# Antibody replacements against a Pseudomonas FimD/PapC C-terminal domain

The target is a FimD/PapC C-terminal domain-containing protein from an unclassified Pseudomonas.

Target sequence: MPRRGAVVKASFAASRSEKALLNVRLKDGKQPPFGTPITNEKGASAGVVGQAGQVLLSVGEGKVYQMKWGEKAEQSCRIELDVSKALLVDGYRVADAVCK

Starting antibody Fv, numbered sequentially along each chain: VH: QVQLVQSGAEVKKPGSSVKVSCKASGGNSNAIFMGWVRQAPGQGLEWVGSVVPFLQSANYARKFQGRVTITADKSSNIAYMELTSLRFEDTAVYYCARLLNLAYLRDSKGGSYFLDVWGQGTTVTVSS VL: QSALTQPPSASGSPGQSVTISCTGTYNDIGKYNGVSWYQQHAGKVPKLMIFEVSNRPSGVPDRFSGSKSGNTASLTVSGLQAEDEADYYCSSTAGNRYYFVFGGGTKLTVL

This is the structural model for those sequences.
């Protein structure tokens, strides 16, 4: 079946990880701050919070991602993510996620 | 308190087209997926298709391939479903719904997709 | 690919329990936990009652429960009340597939 309506921007050769498109919410239901960096278990950059809490995330072997936007405890949270069960759309794993 | 508000009822002639809108509002109204389901009089629920607004990627049930176009305007939180070459059998209530797809922790509750918020429905009547 | 099979009707008296079945394939039901149930009163919009086989959204009474065994999912309505008279639809989004499959619906009558 031909696919219609999407242009997928793929990250190339520098990554073996899957890509995910996440709609991220904090546990109180609010959006994480725009521009918040997201790091994987190794501390490496995995993405940045975009508009409306949406994130293009580089998903590696680990399932835990960290967000931090300040020095207070409530200005950080974790996402535990299993994208293997998320719908695959145009090469992206697409899901809603909660950062706790 | 997310609400989905759809455009009003339509009466159309065979061979014409209809475009139904669905605006998400209230609360945290963002959706990664917006889906469309129809129900002919006295019949069950039937999947039409969906769109991922960020990717501008749509997928359609095979029955509707070639006649349906589902789009979204991410700047306004409005999704659209357009159905062309209308037939009498397309008379139905057309619902939009938010598709929620939760990526879970490593426990056994793996991701699934469900329609947690539904619009009020748009009645489309195809008659001469 | 194939529709989910539900009985066209079910009935019970107030206070009884009624179980509605939803049978599909291994890939639609057995392998994954993607079954949902929707209630629709006559002339009303559908309402999510159960997601991920057995989870209730906030506001759904605990007399509604879901389960599955093999390739058959079940919705059980205990303590049946007159307001439970409605059509009930199961659905599945088997794993990472990009569409929904609905059952044909079951009309539940409260006698």
């Amino acid at each position: 079946m031909p696919r219609r309506g999407a242009v997928v921007k793929a990250s190339f050769a520098a990554s073996r990880s899957e890509k995910a498109l996440l709609n991220v919410r904090l546990k109180d239901g609010k959006q994480p701050p725009f521009g918040t960096p997201i790091t994987n278990e190794k501390g490496a950059s995995a993405g940045v919070v975009g508009q409306a809490g949406q994130v293009l995330l580089s998903v590696g072997e680990g399932k835990v991602y960290q967000m931090k936007w300040g020095e207070k405890a409530e200005q950080s949270c974790r996402i535990e993510l299993d994208v293997s069960k998320a719908l695959l759309v145009d090469g992206y794993r697409v899901a809603d996620a909660v950062c706790k | 308190q997310v609400q989905l508000v759809q455009s009003g009822a339509e009466v159309k002639k065979p061979g014409s087209s209809v475009k139904v809108s669905c605006k998400a509002s209230g609360g945290n109204s963002n959706a990664i997926f917006m889906g469309w389901v129809r129900q002919a009089p006295g019949q069950g629920l039937e999947w039409v298709g969906s769109v991922v607004p960020f990717l501008q990627s749509a997928n359609y049930a095979r029955k509707f391939q070639g006649r349906v176009t589902i789009t979204a305007d991410k700047s306004s939180n409005i999704a659209y479903m357009e159905l062309t070459s209308l037939r009498f059998e397309d008379t139905a209530v057309y619902y939009c719904a938010r598709l929620l797809n939760l990526a879970y922790l490593r426990d056994s509750k793996g991701g699934s997709y469900f329609l947690d918020v539904w619009g009020q429905g748009t009645t489309v009547t195809v008659s001469s | 690919q194939s529709a989910l099979t539900q009985p066209p009707s079910a009935s019970g008296s107030p206070g009884q329990s009624v179980t509605i079945s939803c049978t599909g394939t291994y890939n639609d039901i057995g392998k994954y936990n993607g079954v949902s149930w929707y209630q629709q009163h006559a002339g009303k919009v559908p309402k999510l009652m159960i997601f991920e086989v057995s989870n209730r959204p906030s506001g759904v009474p605990d007399r509604f429960s879901g389960s599955k065994s093999g390739n058959t999912a079940s919705l059980t309505v205990s303590g049946l009340q007159a307001e439970d008279e409605a059509d009930y639809y199961c659905s599945s989004t088997a794993g990472n597939r990009y569409y929904f499959v609905f059952g044909g619906g079951t009309k539940l009558t409260v006698l």

Every structure and outcome here is a computed prediction, and none has been tested in an experiment.

## 1. VH L105I and VL N96K

Is the variant with VH L105I and VL N96K predicted to lose affinity for the target?

Result: No, predicted affinity is preserved. VH Ile105 rests against target Glu80, as leucine did, and adds Lys63. VL Asn96 only grazed target Leu87, whereas lysine hydrogen-bonds to the backbone of target Ser84. VL Tyr98 leaves target Val89, which may offset these gains. The starting antibody remains the parent sequence.

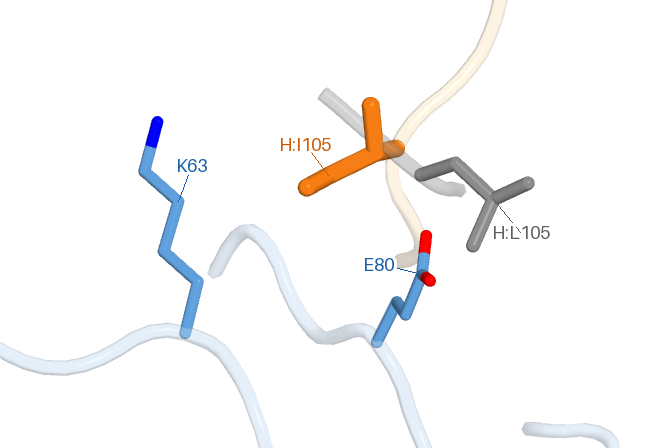
VH L105I beside target Lys63 and Glu80, with the old side chain gray, the new one orange and target residues blue. Here and below, any dashes link polar atoms that lie close in one sampled model; some don't hold up in repeat predictions, and the text doesn't count them.

## 2. VH S57L and S108G

Are VH S57L and S108G expected to improve binding, or are they a liability?

Result: They are a predicted liability and are dropped. VH Ser57 hydrogen-bonded to target Asp90, while VH Ser108 only brushed target Lys85. The variant cannot be placed reliably, but leucine has no hydroxyl to offer a carboxylate, so that bond is a plausible casualty.

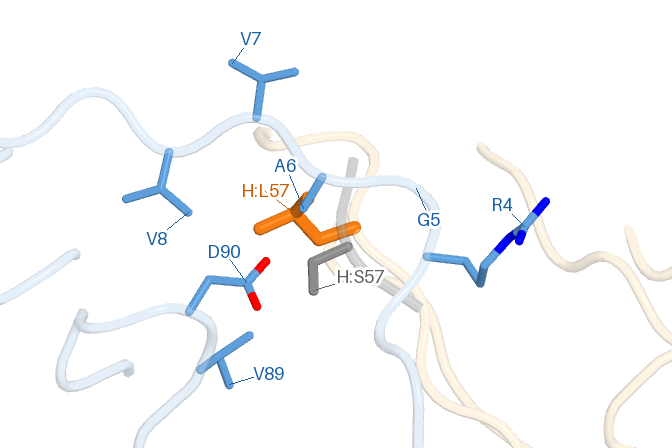
VH S57L, laid onto the parent's pose, near target Val89 and Asp90.

## 3. VH G110R

Is VH G110R a predicted improvement over the parent sequence?

Result: No, it is modelled as on par. Like glycine, the arginine in CDR-H3 makes only glancing contact with target Lys85, and VL Tyr98 slips off target Val89. The added charge finds no partner, and the parent sequence stays.

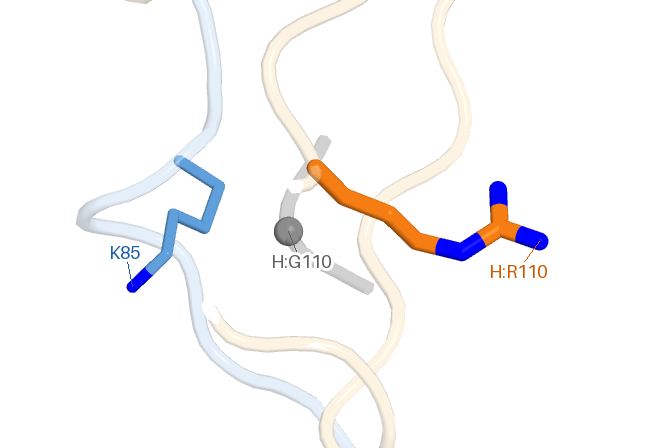
VH G110R near target Lys85.

## 4. VH G110L and Y113G

What is the verdict on VH G110L with Y113G: tighter, looser or the same binding?

Result: Looser, by prediction, and neither is kept. VH Tyr113 lay against target Ala86 and Leu87 and hydrogen-bonded to the latter's backbone, whereas VH Gly110 hardly reached the target. No dependable pose emerges. Removing the ring from a hydrophobic contact seems the likelier cause.

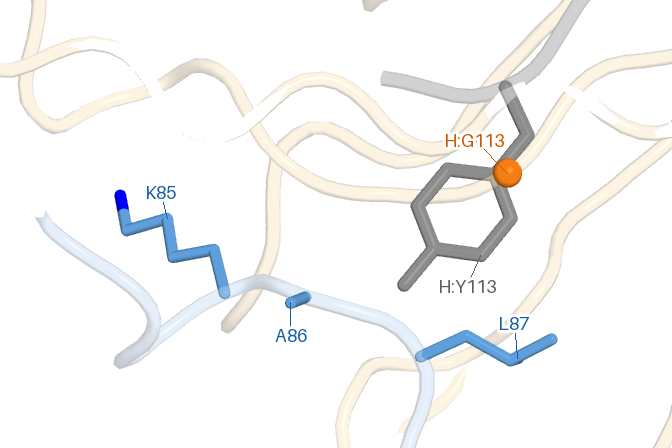
VH Y113G beside target Lys85, Ala86 and Leu87.

## 5. VH L102Y and Y113F

Do VH L102Y and Y113F enhance binding in the model?

Result: Yes, they enhance predicted binding, and both enter the parent sequence. VH Tyr102 keeps leucine's contact with target Asp96 and adds a hydrogen bond to target Arg25. VH Phe113 still covers target Leu87 but gives up Ala86 and the hydrogen bond, suggesting that the hydroxyl is dispensable.

Elsewhere, VH Asn28 bonds to target Gln31 and VH Ala103 pairs its backbone with target Asp82, while VH Phe33 and VL Tyr98 leave target Val89. Neither replacement can take sole credit.

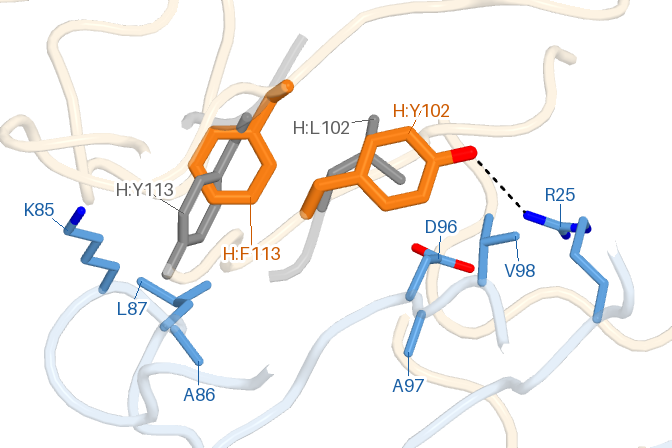
VH L102Y and Y113F with target Arg25, Leu87 and Asp96.

## 6. VH F54S and VL R97I

Does the variant with VH F54S and VL R97I lose affinity in the model?

Result: Yes, much of the predicted affinity is lost, and the pair is discarded. VH Phe54, in CDR-H2, sat against target Leu21, and VL Arg97 skimmed target Leu87. The new pose is uncertain. A small, polar serine would cover leucine poorly, though the VL replacement may also contribute.

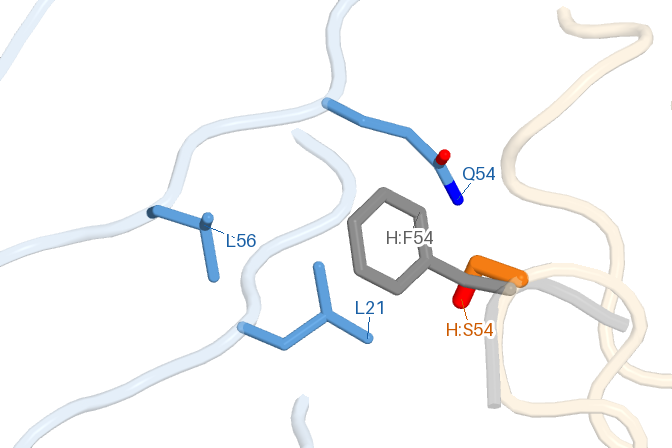
VH F54S, laid onto the parent's pose, near target Leu21, Gln54 and Leu56.

## 7. VH D107S and S108G

Do VH D107S and S108G improve predicted binding, or are they a liability?

Result: Neither; they are computed to be neutral and are not adopted. The backbone of VH Asp107 hydrogen-bonded to target Lys85, which serine only brushes. VH Gly108 loses serine's faint contact with the same lysine. These contacts appear expendable, which hints that S57L was the costly replacement in design 2.

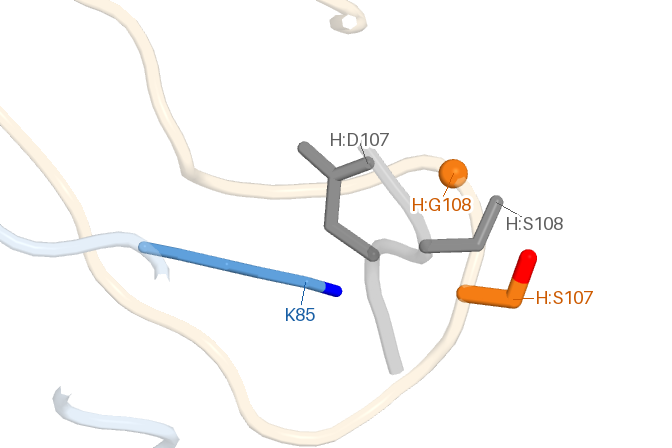
VH D107S and S108G near target Lys85.

## 8. VH V52Y and S108W

Is the variant with VH V52Y and S108W expected to bind better than the parent sequence?

Result: No, it is a predicted step backward and is set aside. VH Val52 lightly touched target Leu21 and Val89, and VH Ser108 grazed target Lys85. Either large ring might crowd the interface, but without a trustworthy pose the cause stays open.

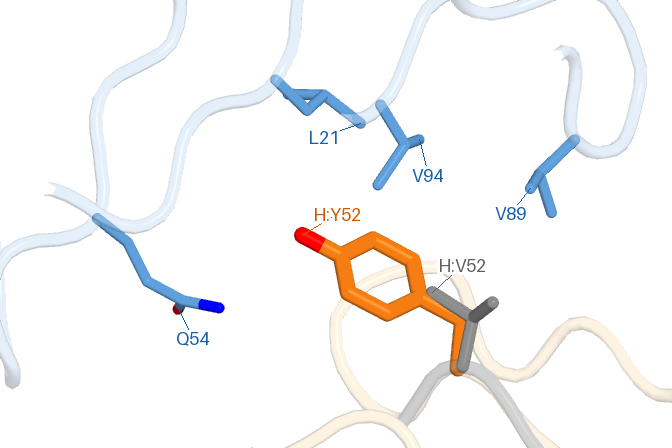
VH V52Y among target Leu21, Gln54, Val89 and Val94.

## 9. VL R97M

Does VL R97M give tighter, looser or the same binding?

Result: Looser, in the model, so arginine stays. Methionine settles against target Leu87, which arginine only skimmed, but the backbone of VH Tyr104 loses its hydrogen bond to target Lys85. The new hydrophobic contact may come at the price of disturbing CDR-H3.

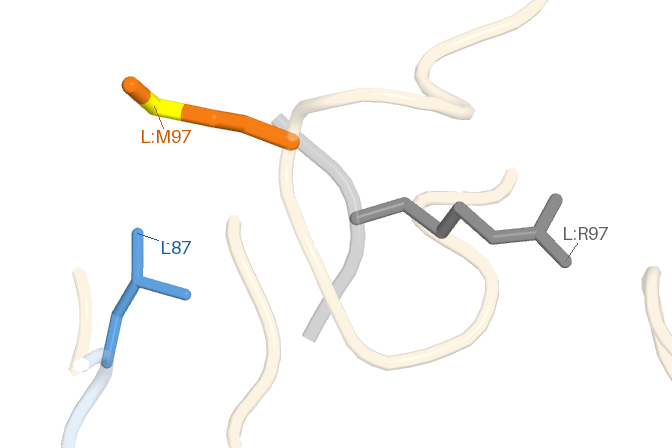
VL R97M beside target Leu87.

## 10. VH A31L and A103E

Are VH A31L and A103E predicted to enhance binding?

Result: No, they sharply reduce predicted binding and are dropped. VH Ala31 lay just within reach of target Asn23 and Gln54. VH Ala103 nestled against target Lys85 and Ala86, its backbone paired with Asp82. The variant has no convincing pose. Glutamate could bring unwelcome bulk and charge near that aspartate, although crowding by leucine is also possible.

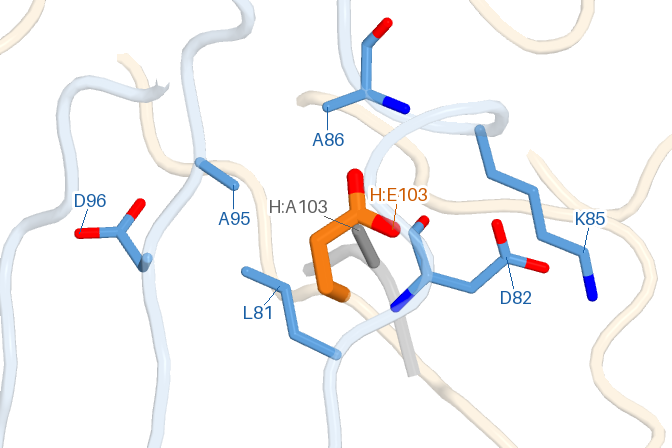
VH A103E among target Asp82, Lys85, Ala86 and Asp96.

## 11. VH L105I and VL N96D

Is affinity expected to fall with VH L105I and VL N96D?

Result: No, modelled affinity holds steady. VH Ile105 adds target Leu81 to leucine's contacts with Lys63 and Glu80. VL Asp96 grazes target Leu87, where asparagine had no stable contact, and VL Tyr98 returns to target Val89. These additions bring no net benefit, and the parent sequence stands.

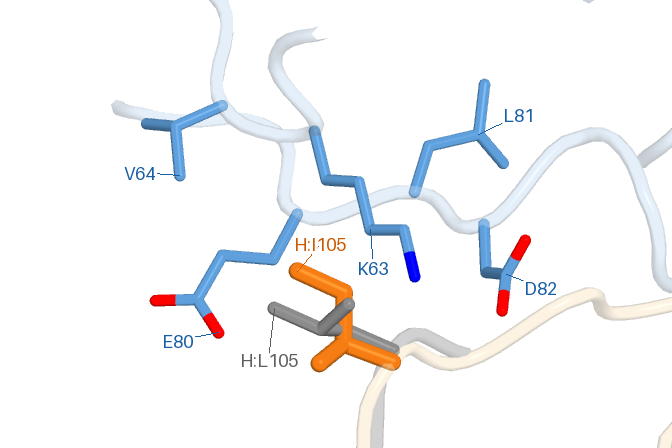
VH L105I beside target Lys63, Glu80 and Leu81.

## 12. VH P53S and L105I

Do VH P53S and L105I help binding, or are they a liability?

Result: They are a liability in the prediction and are not kept. VH Ile105 again adds target Leu81, and neither proline nor serine at VH 53 holds a target contact. The contacts do not explain the decline. Since L105I appeared in two neutral designs, suspicion falls on losing proline, which may brace CDR-H2.

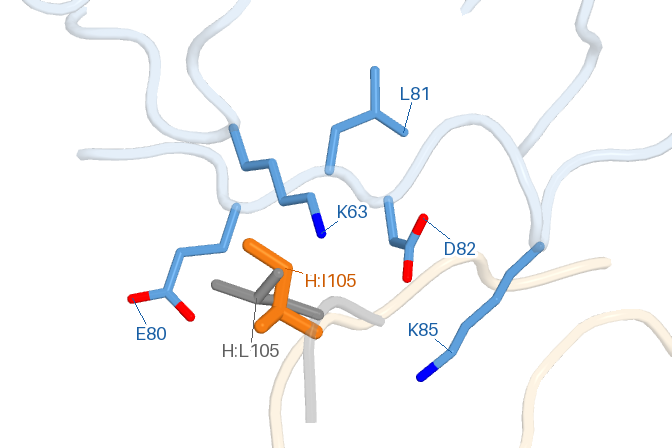
VH L105I with target Lys63, Glu80, Leu81 and Asp82.

## 13. VH I32L

Does VH I32L improve on the parent sequence?

Result: No, its predicted binding is on par, and isoleucine stays. In CDR-H1, VH Ile32 packed against target Leu21, Asn23 and Val94. Leucine keeps these and reaches Leu22, Ala95 and Asp96. Either hydrophobic shape seems to serve, and the wider footprint earns nothing extra.

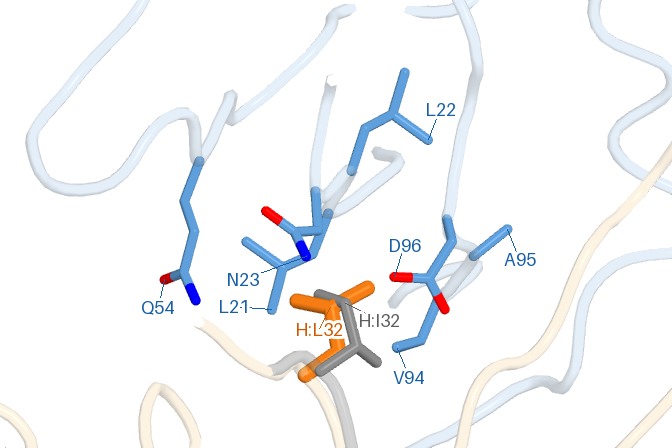
VH I32L among target Leu21, Asn23, Val94 and Asp96.

## 14. VH Y104G

What is the verdict on VH Y104G: tighter, looser or the same?

Result: Much tighter, by prediction, and glycine joins the parent sequence. VH Tyr104 hydrogen-bonded through its backbone to target Lys85. Glycine instead pairs backbone to backbone with target Asp82, taking over from VH Ala103. Further along, VH Leu105 meets target Ala97, and VH Arg106 packs against target Glu80 and pairs with its backbone.

VH Ala103 also leaves target Lys85, and VH Asn28 loses its bond to target Gln31. Glycine's flexibility and lack of a side chain probably let CDR-H3 align more closely with the target strand running from Glu80 to Asp82.

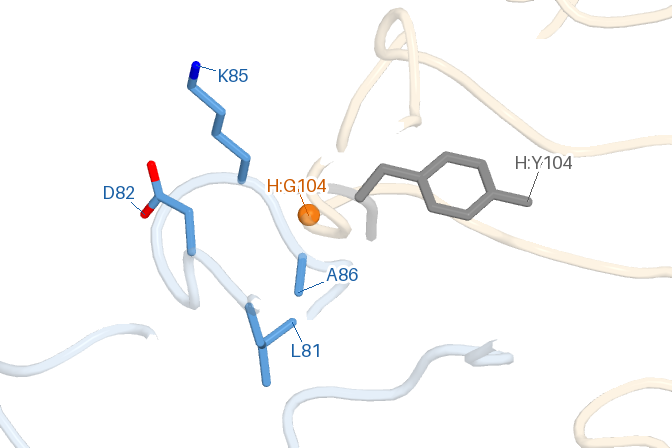
VH Y104G, with the old binder laid onto the new pose, beside target Leu81, Asp82 and Lys85.

## 15. VH I32P

Does VH I32P enhance modelled binding?

Result: No, predicted binding falls steeply, so isoleucine is retained. Proline holds none of its contacts with target Leu21, Asn23 and Val94. VH Asn101 gains target Leu87, while VL Tyr98 loses it. Given that leucine was tolerated, proline's short, rigid ring probably cannot fill this site or distorts CDR-H1.

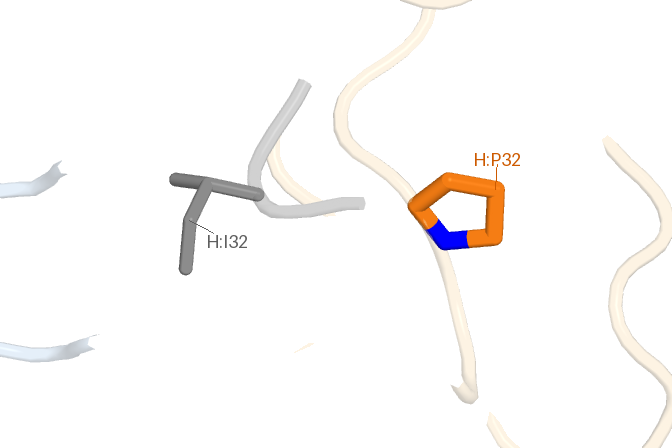
VH I32P, with the old binder laid onto the new pose and no target residue close enough to draw.

## 16. VH L99V and L105I

Is the variant with VH L99V and L105I predicted to lose affinity?

Result: No, it gains predicted affinity and becomes the parent sequence. VH Val99 only grazes target Asp96, as leucine did. VH Ile105 extends from target Ala97 to Leu81 and Ala95, a hydrophobic patch suited to a branched side chain. VH Ile32 gains packing on target Ala95 and Asp96, plus a backbone hydrogen bond to the latter.

The gain comes despite lost salt bridges from VH Arg106 to target Glu80 and VH Asp107 to target Lys100. The loop arrangement that came with Y104G may now favor isoleucine, but L99V could equally be responsible.

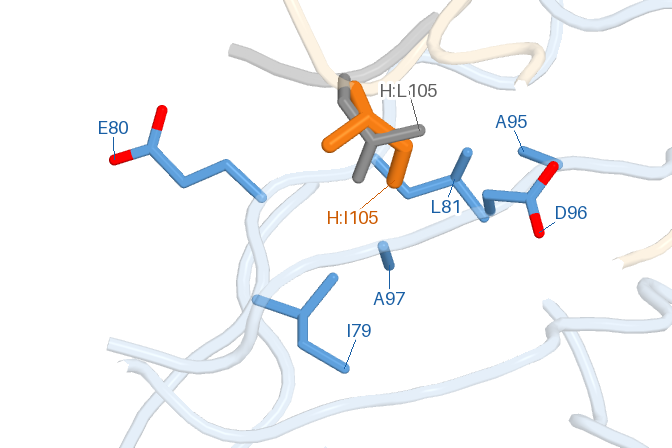
VH L105I among target Leu81, Ala95 and Ala97.

## 17. VH F54V and G104A

Are VH F54V and G104A expected to improve binding, or to be a liability?

Result: They are a severe predicted liability and are discarded. VH Val54 still contacts target Leu21, as phenylalanine did. VH Ala104 loses glycine's backbone pairing with target Asp82 and merely brushes Glu80 and Lys85. VH Ala103 resumes that pairing, VH Ile105 leaves target Ala97, and VH Asn30 loses its bond to target Arg25. Even a methyl group may push CDR-H3 toward its earlier arrangement, though F54V could share the blame.

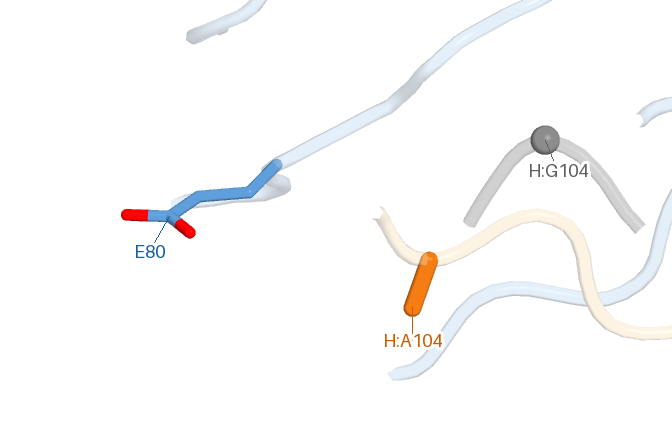
VH G104A, with the old binder laid onto the new pose, near target Glu80.

## 18. VH N30L and G104P

Is the variant with VH N30L and G104P an improvement over the parent sequence?

Result: No, it is predicted to be a large step backward and is not adopted. VH Asn30 made backbone hydrogen bonds with target Asn23 and Arg25, whereas leucine only skims target Gln54. VH Pro104, which has no backbone NH, loses the pairing with target Asp82.

VH Ile32 also gives up target Ala95 and its bond to Asp96. New contacts from VH Val52 to target Val89 and VH Ala103 to target Ala86 apparently cannot compensate. Either replacement could be costly.

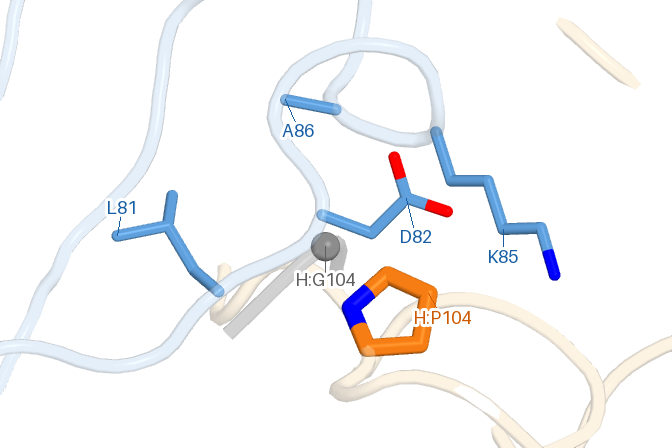
VH G104P beside target Leu81, Asp82, Lys85 and Ala86.

## The final design

The best overall is design 16, which carries VH L99V, L102Y, Y104G, L105I and Y113F. Its interface is modelled with confidence, and it is predicted to bind far better than the starting antibody.

Final sequence: VH: QVQLVQSGAEVKKPGSSVKVSCKASGGNSNAIFMGWVRQAPGQGLEWVGSVVPFLQSANYARKFQGRVTITADKSSNIAYMELTSLRFEDTAVYYCARVLNYAGIRDSKGGSFFLDVWGQGTTVTVSS VL: QSALTQPPSASGSPGQSVTISCTGTYNDIGKYNGVSWYQQHAGKVPKLMIFEVSNRPSGVPDRFSGSKSGNTASLTVSGLQAEDEADYYCSSTAGNRYYFVFGGGTKLTVL

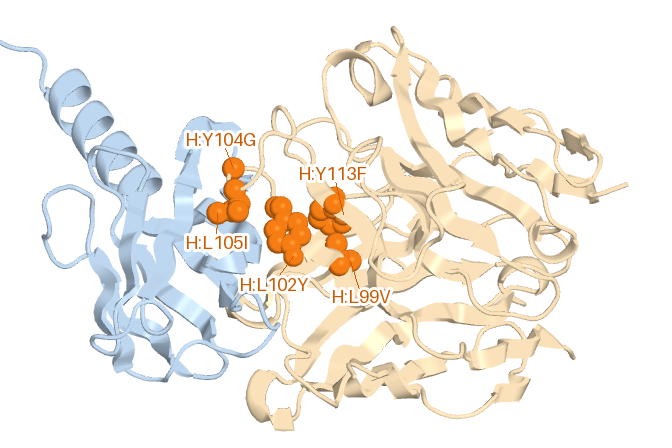
The final complex, with the target pale blue, the binder pale orange and side chains that differ from the start as orange spheres.

## What does this target want from a binder?

The predictions favor a CDR-H3 that pairs backbone to backbone with the target, through VH Asn101 at target Asp96 and VH Gly104 at target Asp82. Glycine at VH 104 is the clearest single gain. Around it, the best design places VH Tyr102 on target Asp96 and Ala97, and hydrophobic VH Ile105 on target Leu81, Ala95 and Ala97.

They also favor hydrophobic cover for target Leu21, Leu87, Val89 and Val94, supplied by isoleucine or leucine at VH 32, by VH Phe33, Phe54 and Leu55, and by VL Tyr98. Polar contacts frame this patch: VH Asn28 with target Gln31, VH Asn30 with target Asn23 and Arg25, and VH Ser57 with target Asp90.

The predictions argue against proline at VH 32, methionine at VL 97 and side chains at VH 104. With less certainty, because the replacements came in pairs, they discourage losing VH Asn30, Pro53, Ser57 or the rings at VH 54 and 113, and adding bulk at VH 31, 52 or 103. Extra contacts alone do not reliably improve predicted binding.